Tuning a nanobody against N-alpha-acetyltransferase 40

The target is N-alpha-acetyltransferase 40 from Atheliaceae, or possibly one domain of it: MGPAAIRKANQASTSQLSADVSAAEVIKDSHYRFTVSNSEELTTEDRKVIWDIFESNMRDMYVKSAFGWDPSSKQEELFDKMSRFILCRMSDDSEGGPLVAYTIFRFDREEGEDVAYCYELQVAESSRKRGLGKALMQKLCSIGSKWRMKKAMLTVLKENTAAVKFYTSTGFAVDPTSPEYQSDEDEDWDDEDQDEEYDYVILSKTL

The starting binder is a 113-residue nanobody: DVQLQASGGGSVQAGGSLRLSCVASQNIFSPGITGWYRQVPGSQRERVALITAKGDEYAGSVEGRFTISRDNAKNSIYLQMNNLKPEDSAVYYCRAYQGRQYWGQGTQVTVSS

The two are predicted to dock like this:
């Protein structure tokens, strides 16, 4: 079923995907609106805000990592035509509020499985610790399940300990394709022989 | 659609050399982490050589014998393998990582004693 599901998911319109998420929510007494967009539907201002949040949250960690920091290349990756965006805006009475959190994801295949790959899950510093990350991940997983993806997948830097704890607390575990994946088959495993060069891990959650 | 095509494998006598190539359909080898892994049936894929922002890294078992390189103009990475040993026999996979991982289909290396 894999090829048929991924093709249908990649043909889904942003209107179809938006119908899969709650359009408005109250979280800790604040009102938020969630929508789904693709890269072409983003305004210049949206792209700037998405980038500013990403840079503010992640630059220092990327600079120190084996990935390095290349903003031009990263922007090409994030705003690729295949990227989908779950956008979280604050709501108010008079007009739409600012974009404060988002998920960037793609429907993709990984080792023969159809997956919802979470490229980014970002919350502006001023809006953290209000449950927006959890709400975004729940919406991504709901979309993935409805469109018959087998799992949600992501990569996280080990230095980002808050993100690692967040993902594991929401049901993510180390994916078998992660470089550091270990089978529980061998109880004689010696940790002194472990290769510690990897500064990231790939996590997944069955949908 | 990113695609990686690995090639250059084959059969060689111990002590011989091979050069693996991996060509990407678009420029994904710079920046980011990229390199070569290998797998023997029944085992997990193991790191062989990586190019990273912090420099090139090699598994201890191949250090001094293998050299990784990158040609961004050709969207390619290479693995020069010298003084090959039977223990180097495996399927070799190229891998790129930008935002997520991308794997090539692999190329078989067989080293006979």
């Amino acid at each position: 079923m894999g090829p048929a599901a991924i093709r249908k998911a990649n043909q889904a319109s942003t209107s179809q995907l938006s119908a899969d998420v709650s359009a408005a929510e109250v979280i800790k007494d604040s009102h938020y609106r969630f929508t789904v967009s693709n890269s072409e539907e983003l305004t210049t201002e949206d792209r700037k805000v998405i980038w500013d949040i990403f840079e503010s949250n992640m630059r220092d960690m990327y600079v120190k990592s084996a990935f390095g920091w290349d903003p031009s290349s990263k922007q090409e990756e994030l705003f690729d035509k295949m990227s989908r965006f779950i956008l979280c805006r604050m709501s108010d009475d008079s007009e739409g509020g600012p974009l404060v959190a988002y998920t960037i994801f793609r429907f993709d295949r990984e080792e023969g499985e159809d997956v919802a790959y979470c490229y980014e899950l970002q919350v502006a510093e001023s809006s953290r610790k209000r449950g927006l990350g959890k709400a975004l991940m729940q919406k991504l997983c709901s979309i993935g399940s409805k469109w018959r993806m087998k799992k949600a997948m992501l990569t996280v830097l080990k230095e980002n300990t808050a993100a690692v704890k967040f993902y594991t607390s929401t049901g993510f575990a180390v994916d078998p394709t992660s470089p550091e994946y270990q089978s529980d088959e061998d109880e004689d495993w010696d940790d002194e022989d472990q290769d510690e060069e990897y500064d990231y891990v790939i996590l997944s959650k069955t949908l | 659609d990113v695609q990686l095509q690995a090639s250059g494998g084959g059969s060689v006598q111990a002590g011989g050399s091979l050069r693996l190539s991996c060509v990407a359909s678009q420029n994904i080898f710079s920046p980011g982490i990229t390199g070569w892994y290998r797998q023997v049936p029944g085992s997990q894929r193991e790191r062989v050589a990586l190019i990273t922002a912090k420099g090139d890294e090699y598994a201890g078992s191949v250090e001094g014998r293998f050299t990784i390189s990158r040609d961004n103009a050709k969207n390619s990475i290479y693995l020069q393998m010298n003084n090959l040993k039977p223990e180097d026999s495996a399927v070799y996979y190229c891998r790129a990582y930008q935002g997520r991982q991308y794997w090539g289909q692999g190329t078989q290396v067989t080293v006979s004693s």

The site includes a target loop around Ala66 and Phe67, a helix bearing Ser73, Lys74 and Glu77, and strands that present acidic Asp108 and Glu110 along with Tyr117, Tyr119 and Tyr200. The nanobody meets it mainly through its binding loops, CDR1 to CDR3. Numbering runs sequentially along each chain, without an antibody scheme.

All structures and binding changes here are computed, not measured in the lab. Each mutant is built on and compared with the current lead, initially the starting nanobody.

1. In CDR3, Arg100 forms salt bridges with target Asp108 and Glu110, while Gln101 hydrogen-bonds to target Glu110 and Thr177. True or false: changing arginine 100 to leucine and glutamine 101 to asparagine hardly affects binding? False; predicted binding deteriorates sharply. Neither new residue can be placed reliably. Losing the positive charge is a plausible cause, though either replacement could contribute.

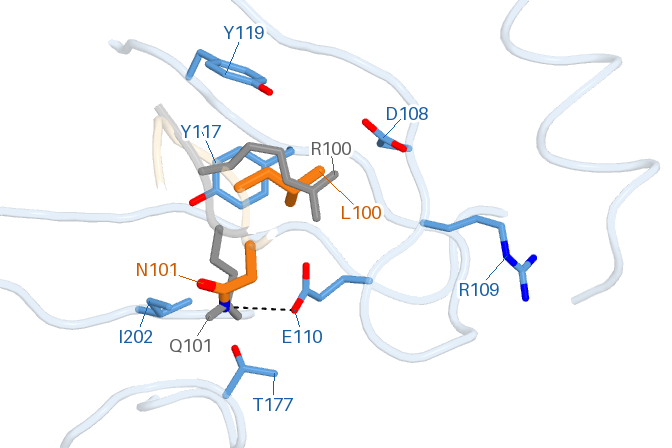
Arginine 100 to leucine and glutamine 101 to asparagine, with old side chains gray, new ones orange, and target residues including Asp108, Glu110 and Thr177 blue. Throughout, dashed lines are the polar contacts of just the one model drawn; a bond that most other predictions lack is treated as absent in the text.

2. Gln98 in CDR3 only grazes target Ser73 and Glu77. Would you say glutamine 98 to serine pushes affinity up or down? Neither, the prediction suggests. Serine just brushes target Glu77, so there seems to be little at stake in this pose.

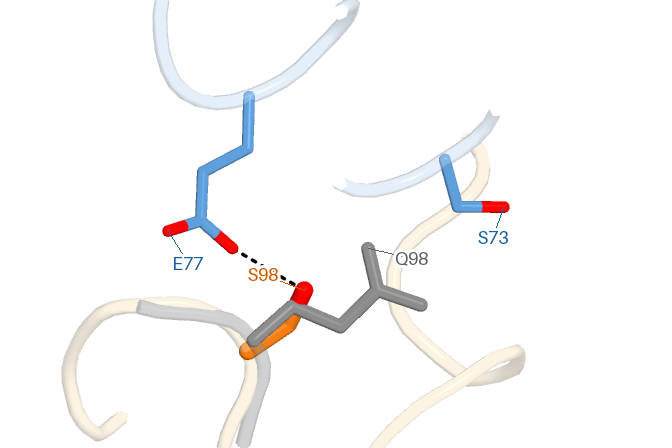
Glutamine 98 to serine, beside target Ser73 and Glu77.

3. Pro31 in CDR1 rests on target Asp70 and Ser73; Tyr97 in CDR3 touches target Phe67 and hydrogen-bonds to Thr155. Is the mutant with proline 31 to glycine and tyrosine 97 to phenylalanine the better binder? Yes, it is predicted to be far better and becomes the current lead. Gly31 skims target Asp70, while Phe97 nestles among target Phe67, Thr155, Tyr200 and Ile202. A freer backbone, better ring packing or both may be responsible.

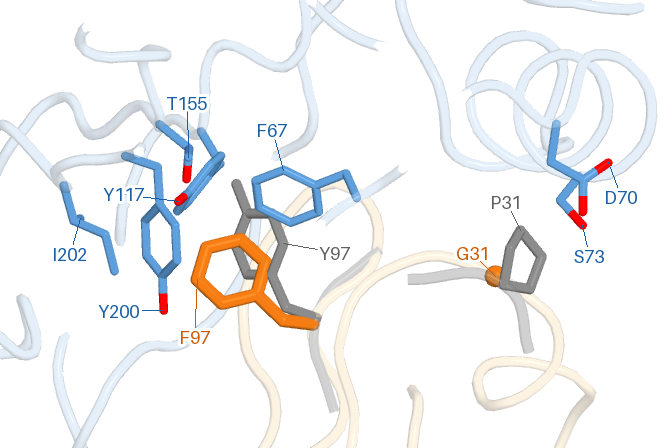
Proline 31 to glycine and tyrosine 97 to phenylalanine, with target Phe67, Asp70 and Tyr200.

4. Ala53 in CDR2 shares a backbone hydrogen bond with target Ala66, and Tyr102 in CDR3 hydrogen-bonds to target Tyr119. Which way does affinity move with alanine 53 to leucine and tyrosine 102 to tryptophan? Steeply downward, in the prediction. Leu53 leans on target Phe67 and Gly68, and Trp102 scarcely reaches target Asp108 and Tyr119. The old hydrogen bonds vanish, perhaps because the larger side chains fit poorly.

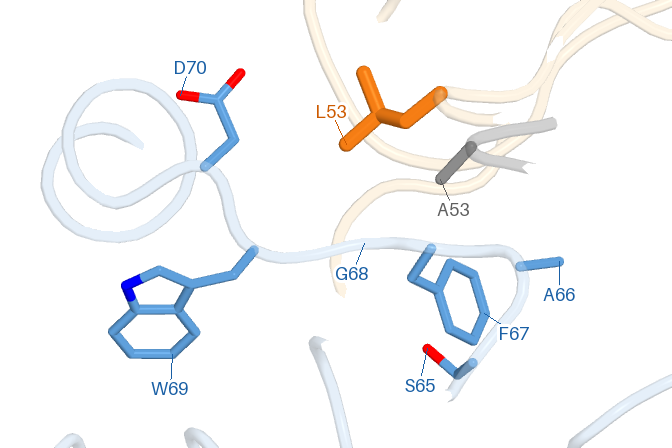
Alanine 53 to leucine, against target Ala66, Phe67 and Gly68.

5. Ser30 in CDR1 lightly touches target Asp70 and Ser73, and the backbone of Gly99 in CDR3 hydrogen-bonds to target Glu77. How would serine 30 to aspartate and glycine 99 to valine change the interaction? It is expected to stay about the same. Asp30 remains peripheral. Val99 keeps the backbone bond and packs against target Lys74, Glu77, Leu78 and Tyr119, but the added contact brings no evident net gain.

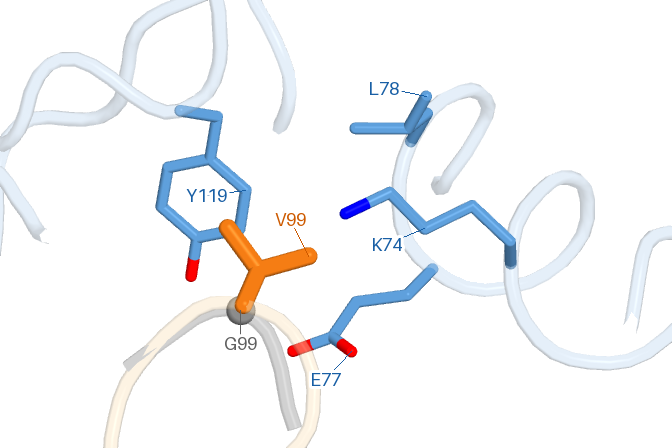
Glycine 99 to valine, among target Lys74, Glu77, Leu78 and Tyr119.

6. The binder's Ala53 still pairs its backbone with target Ala66. True or false: alanine 53 to aspartate changes binding very little? False; modelled binding is much weaker. Aspartate keeps that bond and touches target Gly68, but the binder's Lys54 loses its hold on target Lys64 and Ser65. This spot probably has little tolerance for added size or charge.

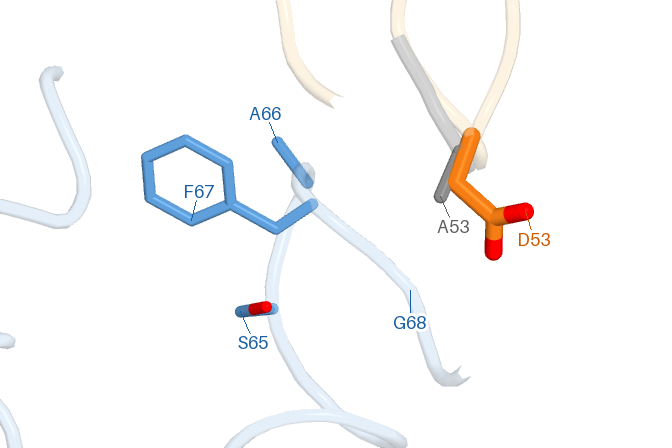
Alanine 53 to aspartate, along target Ser65 through Gly68.

7. The binder's Phe97 lies against target Phe67, Thr155, Tyr200 and Ile202. Do you think phenylalanine 97 to aspartate sends affinity up or down? Up, by prediction, and this becomes the current lead. Of those partners, Asp97 keeps only Phe67. Elsewhere, the binder's Asp1 gains a backbone hydrogen bond to target Asp80, and its Asn27 engages target Ser73 and Glu76. The local contacts do not explain the gain, but a shorter side chain may let the nanobody settle against the helix.

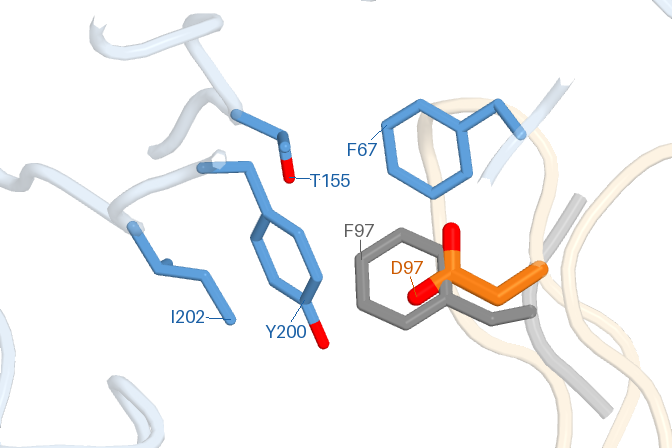
Phenylalanine 97 to aspartate, with target Phe67, Thr155, Tyr200 and Ile202.

8. The binder's Gln98 now hydrogen-bonds to target Ser73 and Glu77 and, through its backbone, to Lys74. Does glutamine 98 to glutamate make a better binder? No, it is predicted to be worse. Glutamate retains bonds to target Ser73 and Lys74 but brings a negative charge close to Glu77, probably trading a hydrogen bond for repulsion.

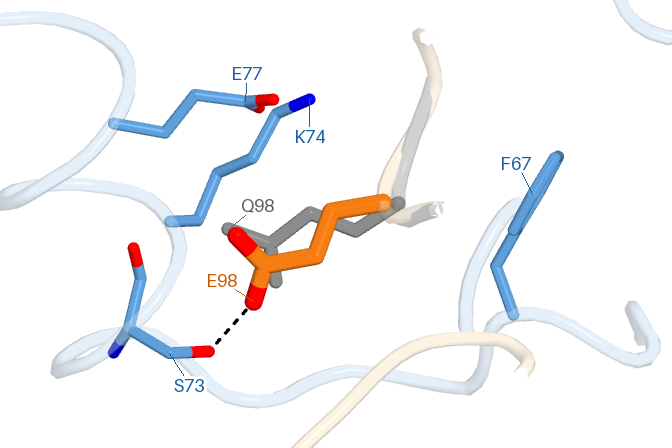
Glutamine 98 to glutamate, facing target Ser73, Lys74 and Glu77.

9. Thr52 in CDR2 sits against target Ala66, and the binder's Tyr102 hydrogen-bonds to target Glu77 and Tyr119. Where does affinity go with threonine 52 to serine and tyrosine 102 to tryptophan? Predicted affinity falls a long way. Ser52 still touches target Ala66, whereas Trp102 makes only glancing contact with target Tyr119. Losing the tyrosine hydroxyl looks the likelier cause, although that replacement is not isolated.

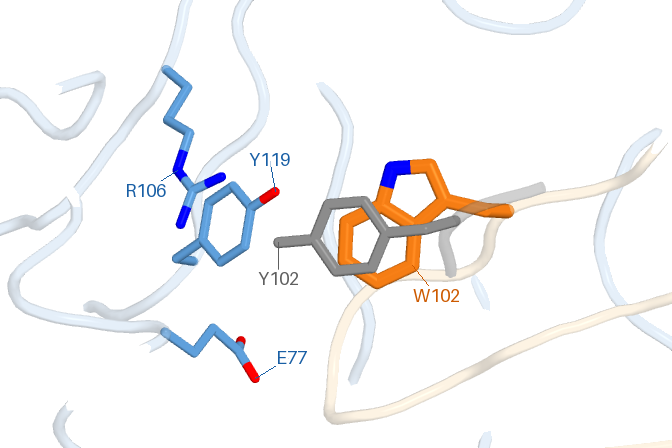
Tyrosine 102 to tryptophan, near target Glu77, Arg106 and Tyr119.

10. Ile33 in CDR1 covers target Ala66 and Phe67, while the binder's Gln98 holds the target helix at Ser73, Lys74 and Glu77. What would isoleucine 33 to histidine and glutamine 98 to asparagine do to the interaction? They are predicted to weaken it greatly. The pose shifts: His33 meets target Glu197 and Tyr198, and Asn98 hardly reaches target Phe67 and Glu77. Lost hydrophobic packing and a shorter amide side chain could each contribute.

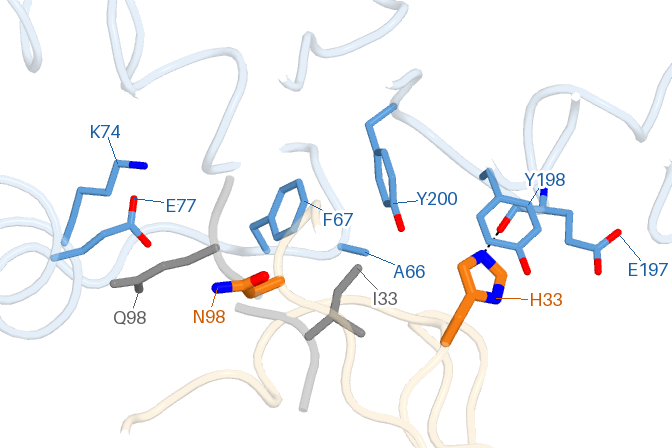
Isoleucine 33 to histidine and glutamine 98 to asparagine, with target Phe67, Glu77 and Tyr198.

11. Glu57 in CDR2 has no lasting contact with the target. True or false: glutamate 57 to threonine makes little difference? True; computed binding is about the same. Threonine finds no steady partner either, as might be expected outside the interface.

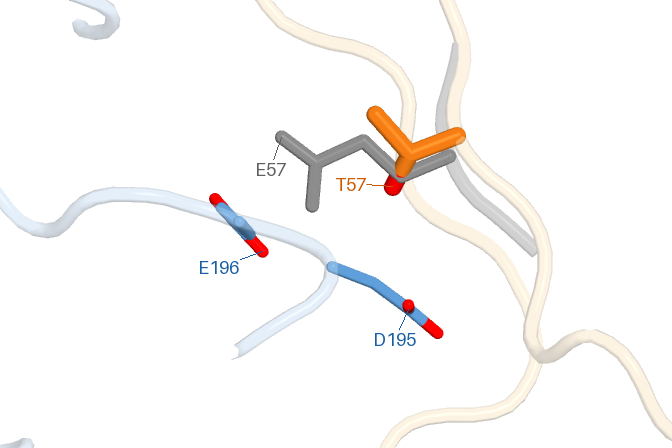
Glutamate 57 to threonine, shown with target Asp195 and Glu196.

12. Ile28 in CDR1 presses against target Glu77. In your opinion, does isoleucine 28 to valine raise or lower affinity? It lowers predicted affinity. Valine has no consistent target contact, and the binder's Asn27 slips off target Ser73. Isoleucine's extra carbon apparently provides the reach that seats this loop on the helix.

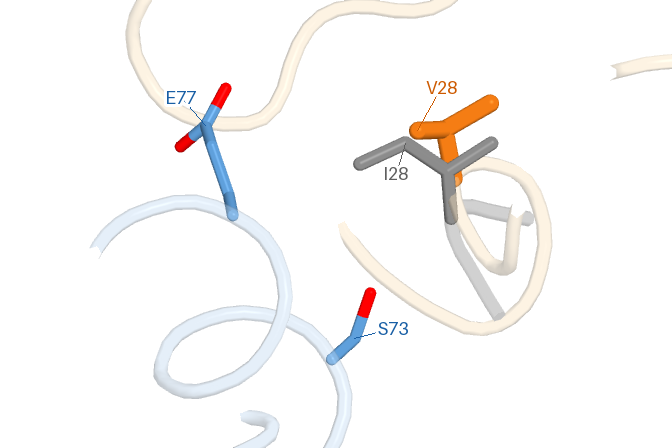
Isoleucine 28 to valine, opposite target Ser73 and Glu77.

13. The binder's Asp97 touches target Phe67. Is the aspartate 97 to glutamine mutant the better binder here? No, it is predicted to be far worse. Glutamine contacts target Phe67 and Tyr200 and hydrogen-bonds to Thr155. However, the binder's Ile28 leaves target Glu77, and its Lys54 loses a salt bridge to target Asp199. The longer, neutral side chain may gain local contacts at the expense of the overall fit.

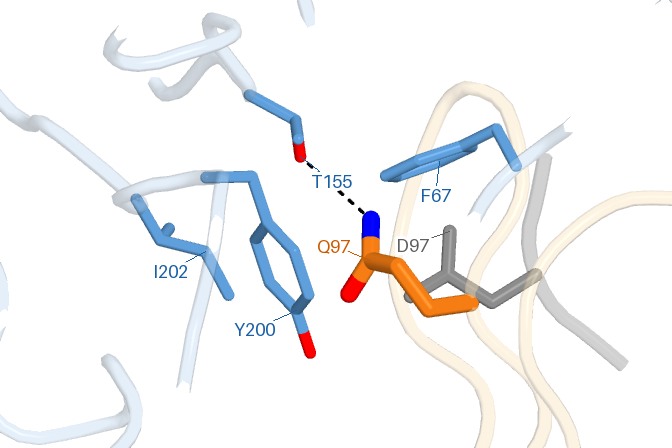
Aspartate 97 to glutamine, among target Phe67, Thr155 and Tyr200.

14. Gln26 in CDR1 brushes target Glu76, Glu77 and Asp80, and the backbone of the binder's Gly99 now bonds to target Thr155. In which direction does affinity move with glutamine 26 to isoleucine and glycine 99 to leucine? Predicted affinity stays roughly put. Ile26 rests on target Glu76, and Leu99 on target Lys74, Glu77, Leu78, Tyr119 and Glu120. Covering charged groups with hydrocarbon may offset the added packing.

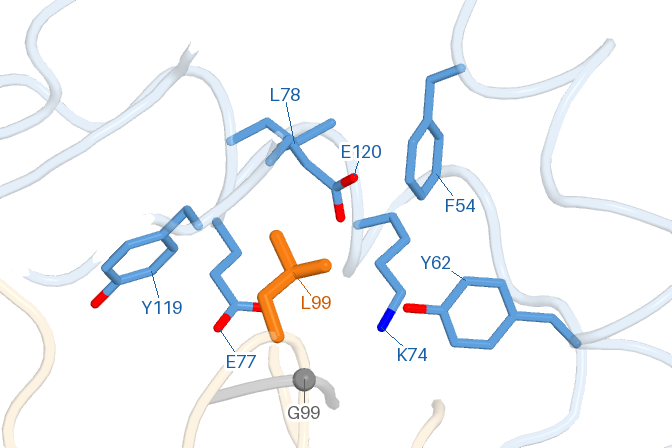
Glycine 99 to leucine, with target Lys74, Glu77, Leu78, Tyr119 and Glu120.

15. The binder's Gln98 bonds to target Ser73, Lys74 and Glu77, and its Arg100 pairs with target Asp108 and Glu110. How would glutamine 98 to serine and arginine 100 to tyrosine affect the interaction? They would weaken it, according to the prediction. Ser98 keeps bonds to target Lys74 and Glu77 but loses Ser73. Tyr100 lies against target Tyr117 and Tyr119 and hydrogen-bonds to the acidic pair, probably an incomplete substitute for salt bridges. Either replacement may share the blame.

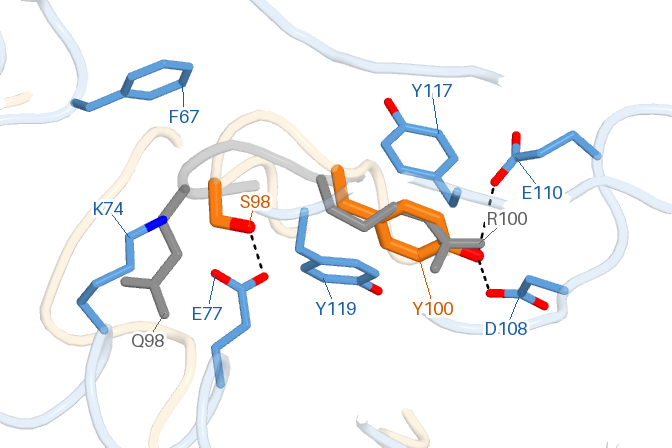
Glutamine 98 to serine and arginine 100 to tyrosine, with target Glu77, Asp108 and Glu110.

16. The binder's Gly99 offers just its backbone hydrogen bond to target Thr155. True or false: glycine 99 to serine leaves binding much as it is? False; predicted binding improves, and this becomes the current lead. Serine keeps that bond, adds hydrogen bonds to target Lys74 and Glu77, and touches Tyr119, although the binder's Gln98 gives up some helix contacts. A small hydroxyl side chain seems to suit these charged neighbors better than valine or leucine does.

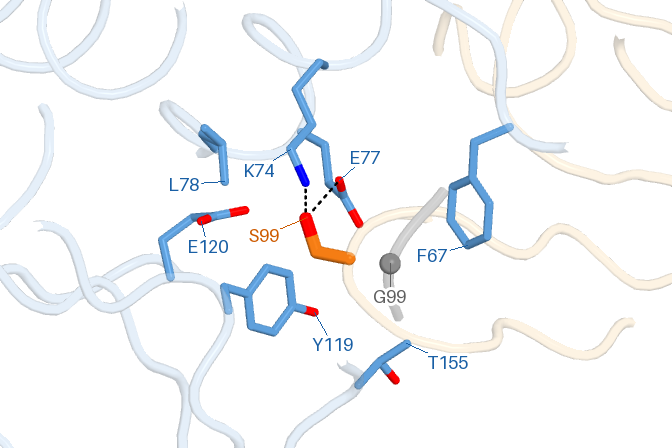
Glycine 99 to serine, among target Lys74, Glu77, Tyr119 and Thr155.

17. The binder's Arg100 lies across target Tyr117 and Tyr119 and forms salt bridges with Asp108 and Glu110. Would you expect arginine 100 to leucine, on its own, to push affinity up or down? Down, by a wide predicted margin. Leucine keeps the tyrosine contacts but loses the salt bridges, suggesting that packing alone cannot stand in for arginine's charge.

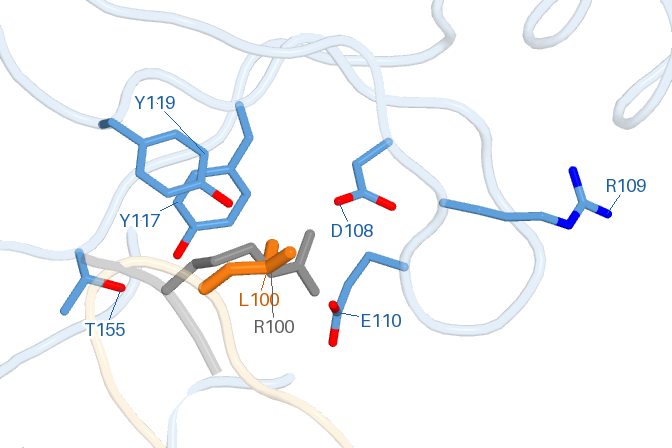
Arginine 100 to leucine, with target Asp108, Glu110, Tyr117 and Tyr119.

The best design overall is mutant 16, which carries proline 31 to glycine, tyrosine 97 to aspartate and glycine 99 to serine. Its interface is modelled with confidence, and it is predicted to bind far better than the starting nanobody.

Its sequence is: DVQLQASGGGSVQAGGSLRLSCVASQNIFSGGITGWYRQVPGSQRERVALITAKGDEYAGSVEGRFTISRDNAKNSIYLQMNNLKPEDSAVYYCRADQSRQYWGQGTQVTVSS

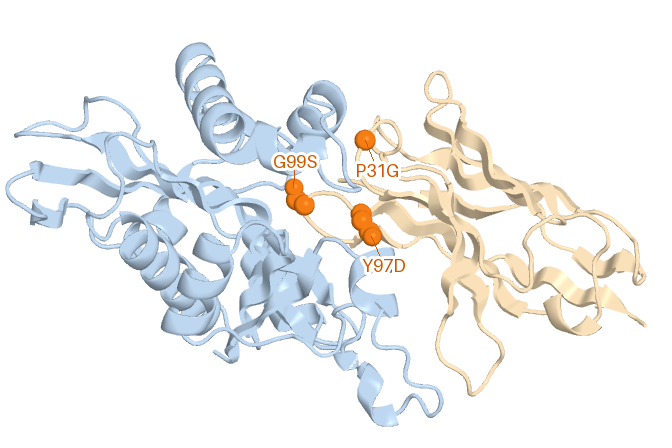
The final complex, with the target pale blue, the binder pale orange and side chains that differ from the start as orange spheres.

So what does this target want? The predictions favor a polar CDR3 with arginine at binder position 100, matching target Asp108 and Glu110. They favor aspartate at 97 over phenylalanine or glutamine, and serine at 99, where hydrophobic side chains, tried only alongside other replacements, bring no net gain. Target Glu77 is a hub for the binder's Ile28, Gln98, Ser99 and Tyr102. Around it, the preference appears to be for isoleucine's reach at 28, neutral glutamine at 98 and, less certainly, tyrosine at 102.

Along the target loop from Ser65 to Asp70, the favored design makes backbone hydrogen bonds through its small Gly31, Gly32 and Ala53, with its Ile33 supplying hydrophobic contact. The evidence for positions 31 and 33 comes only from paired replacements, and 32 is untested.

The predictions argue against removing the charge at binder position 100, placing an acid at 53 or 98, shortening 28 and, probably, putting tryptophan at 102. They also caution against judging a side chain by its own contacts alone, since a residue that touches more of the target can leave the rest of the nanobody less well seated.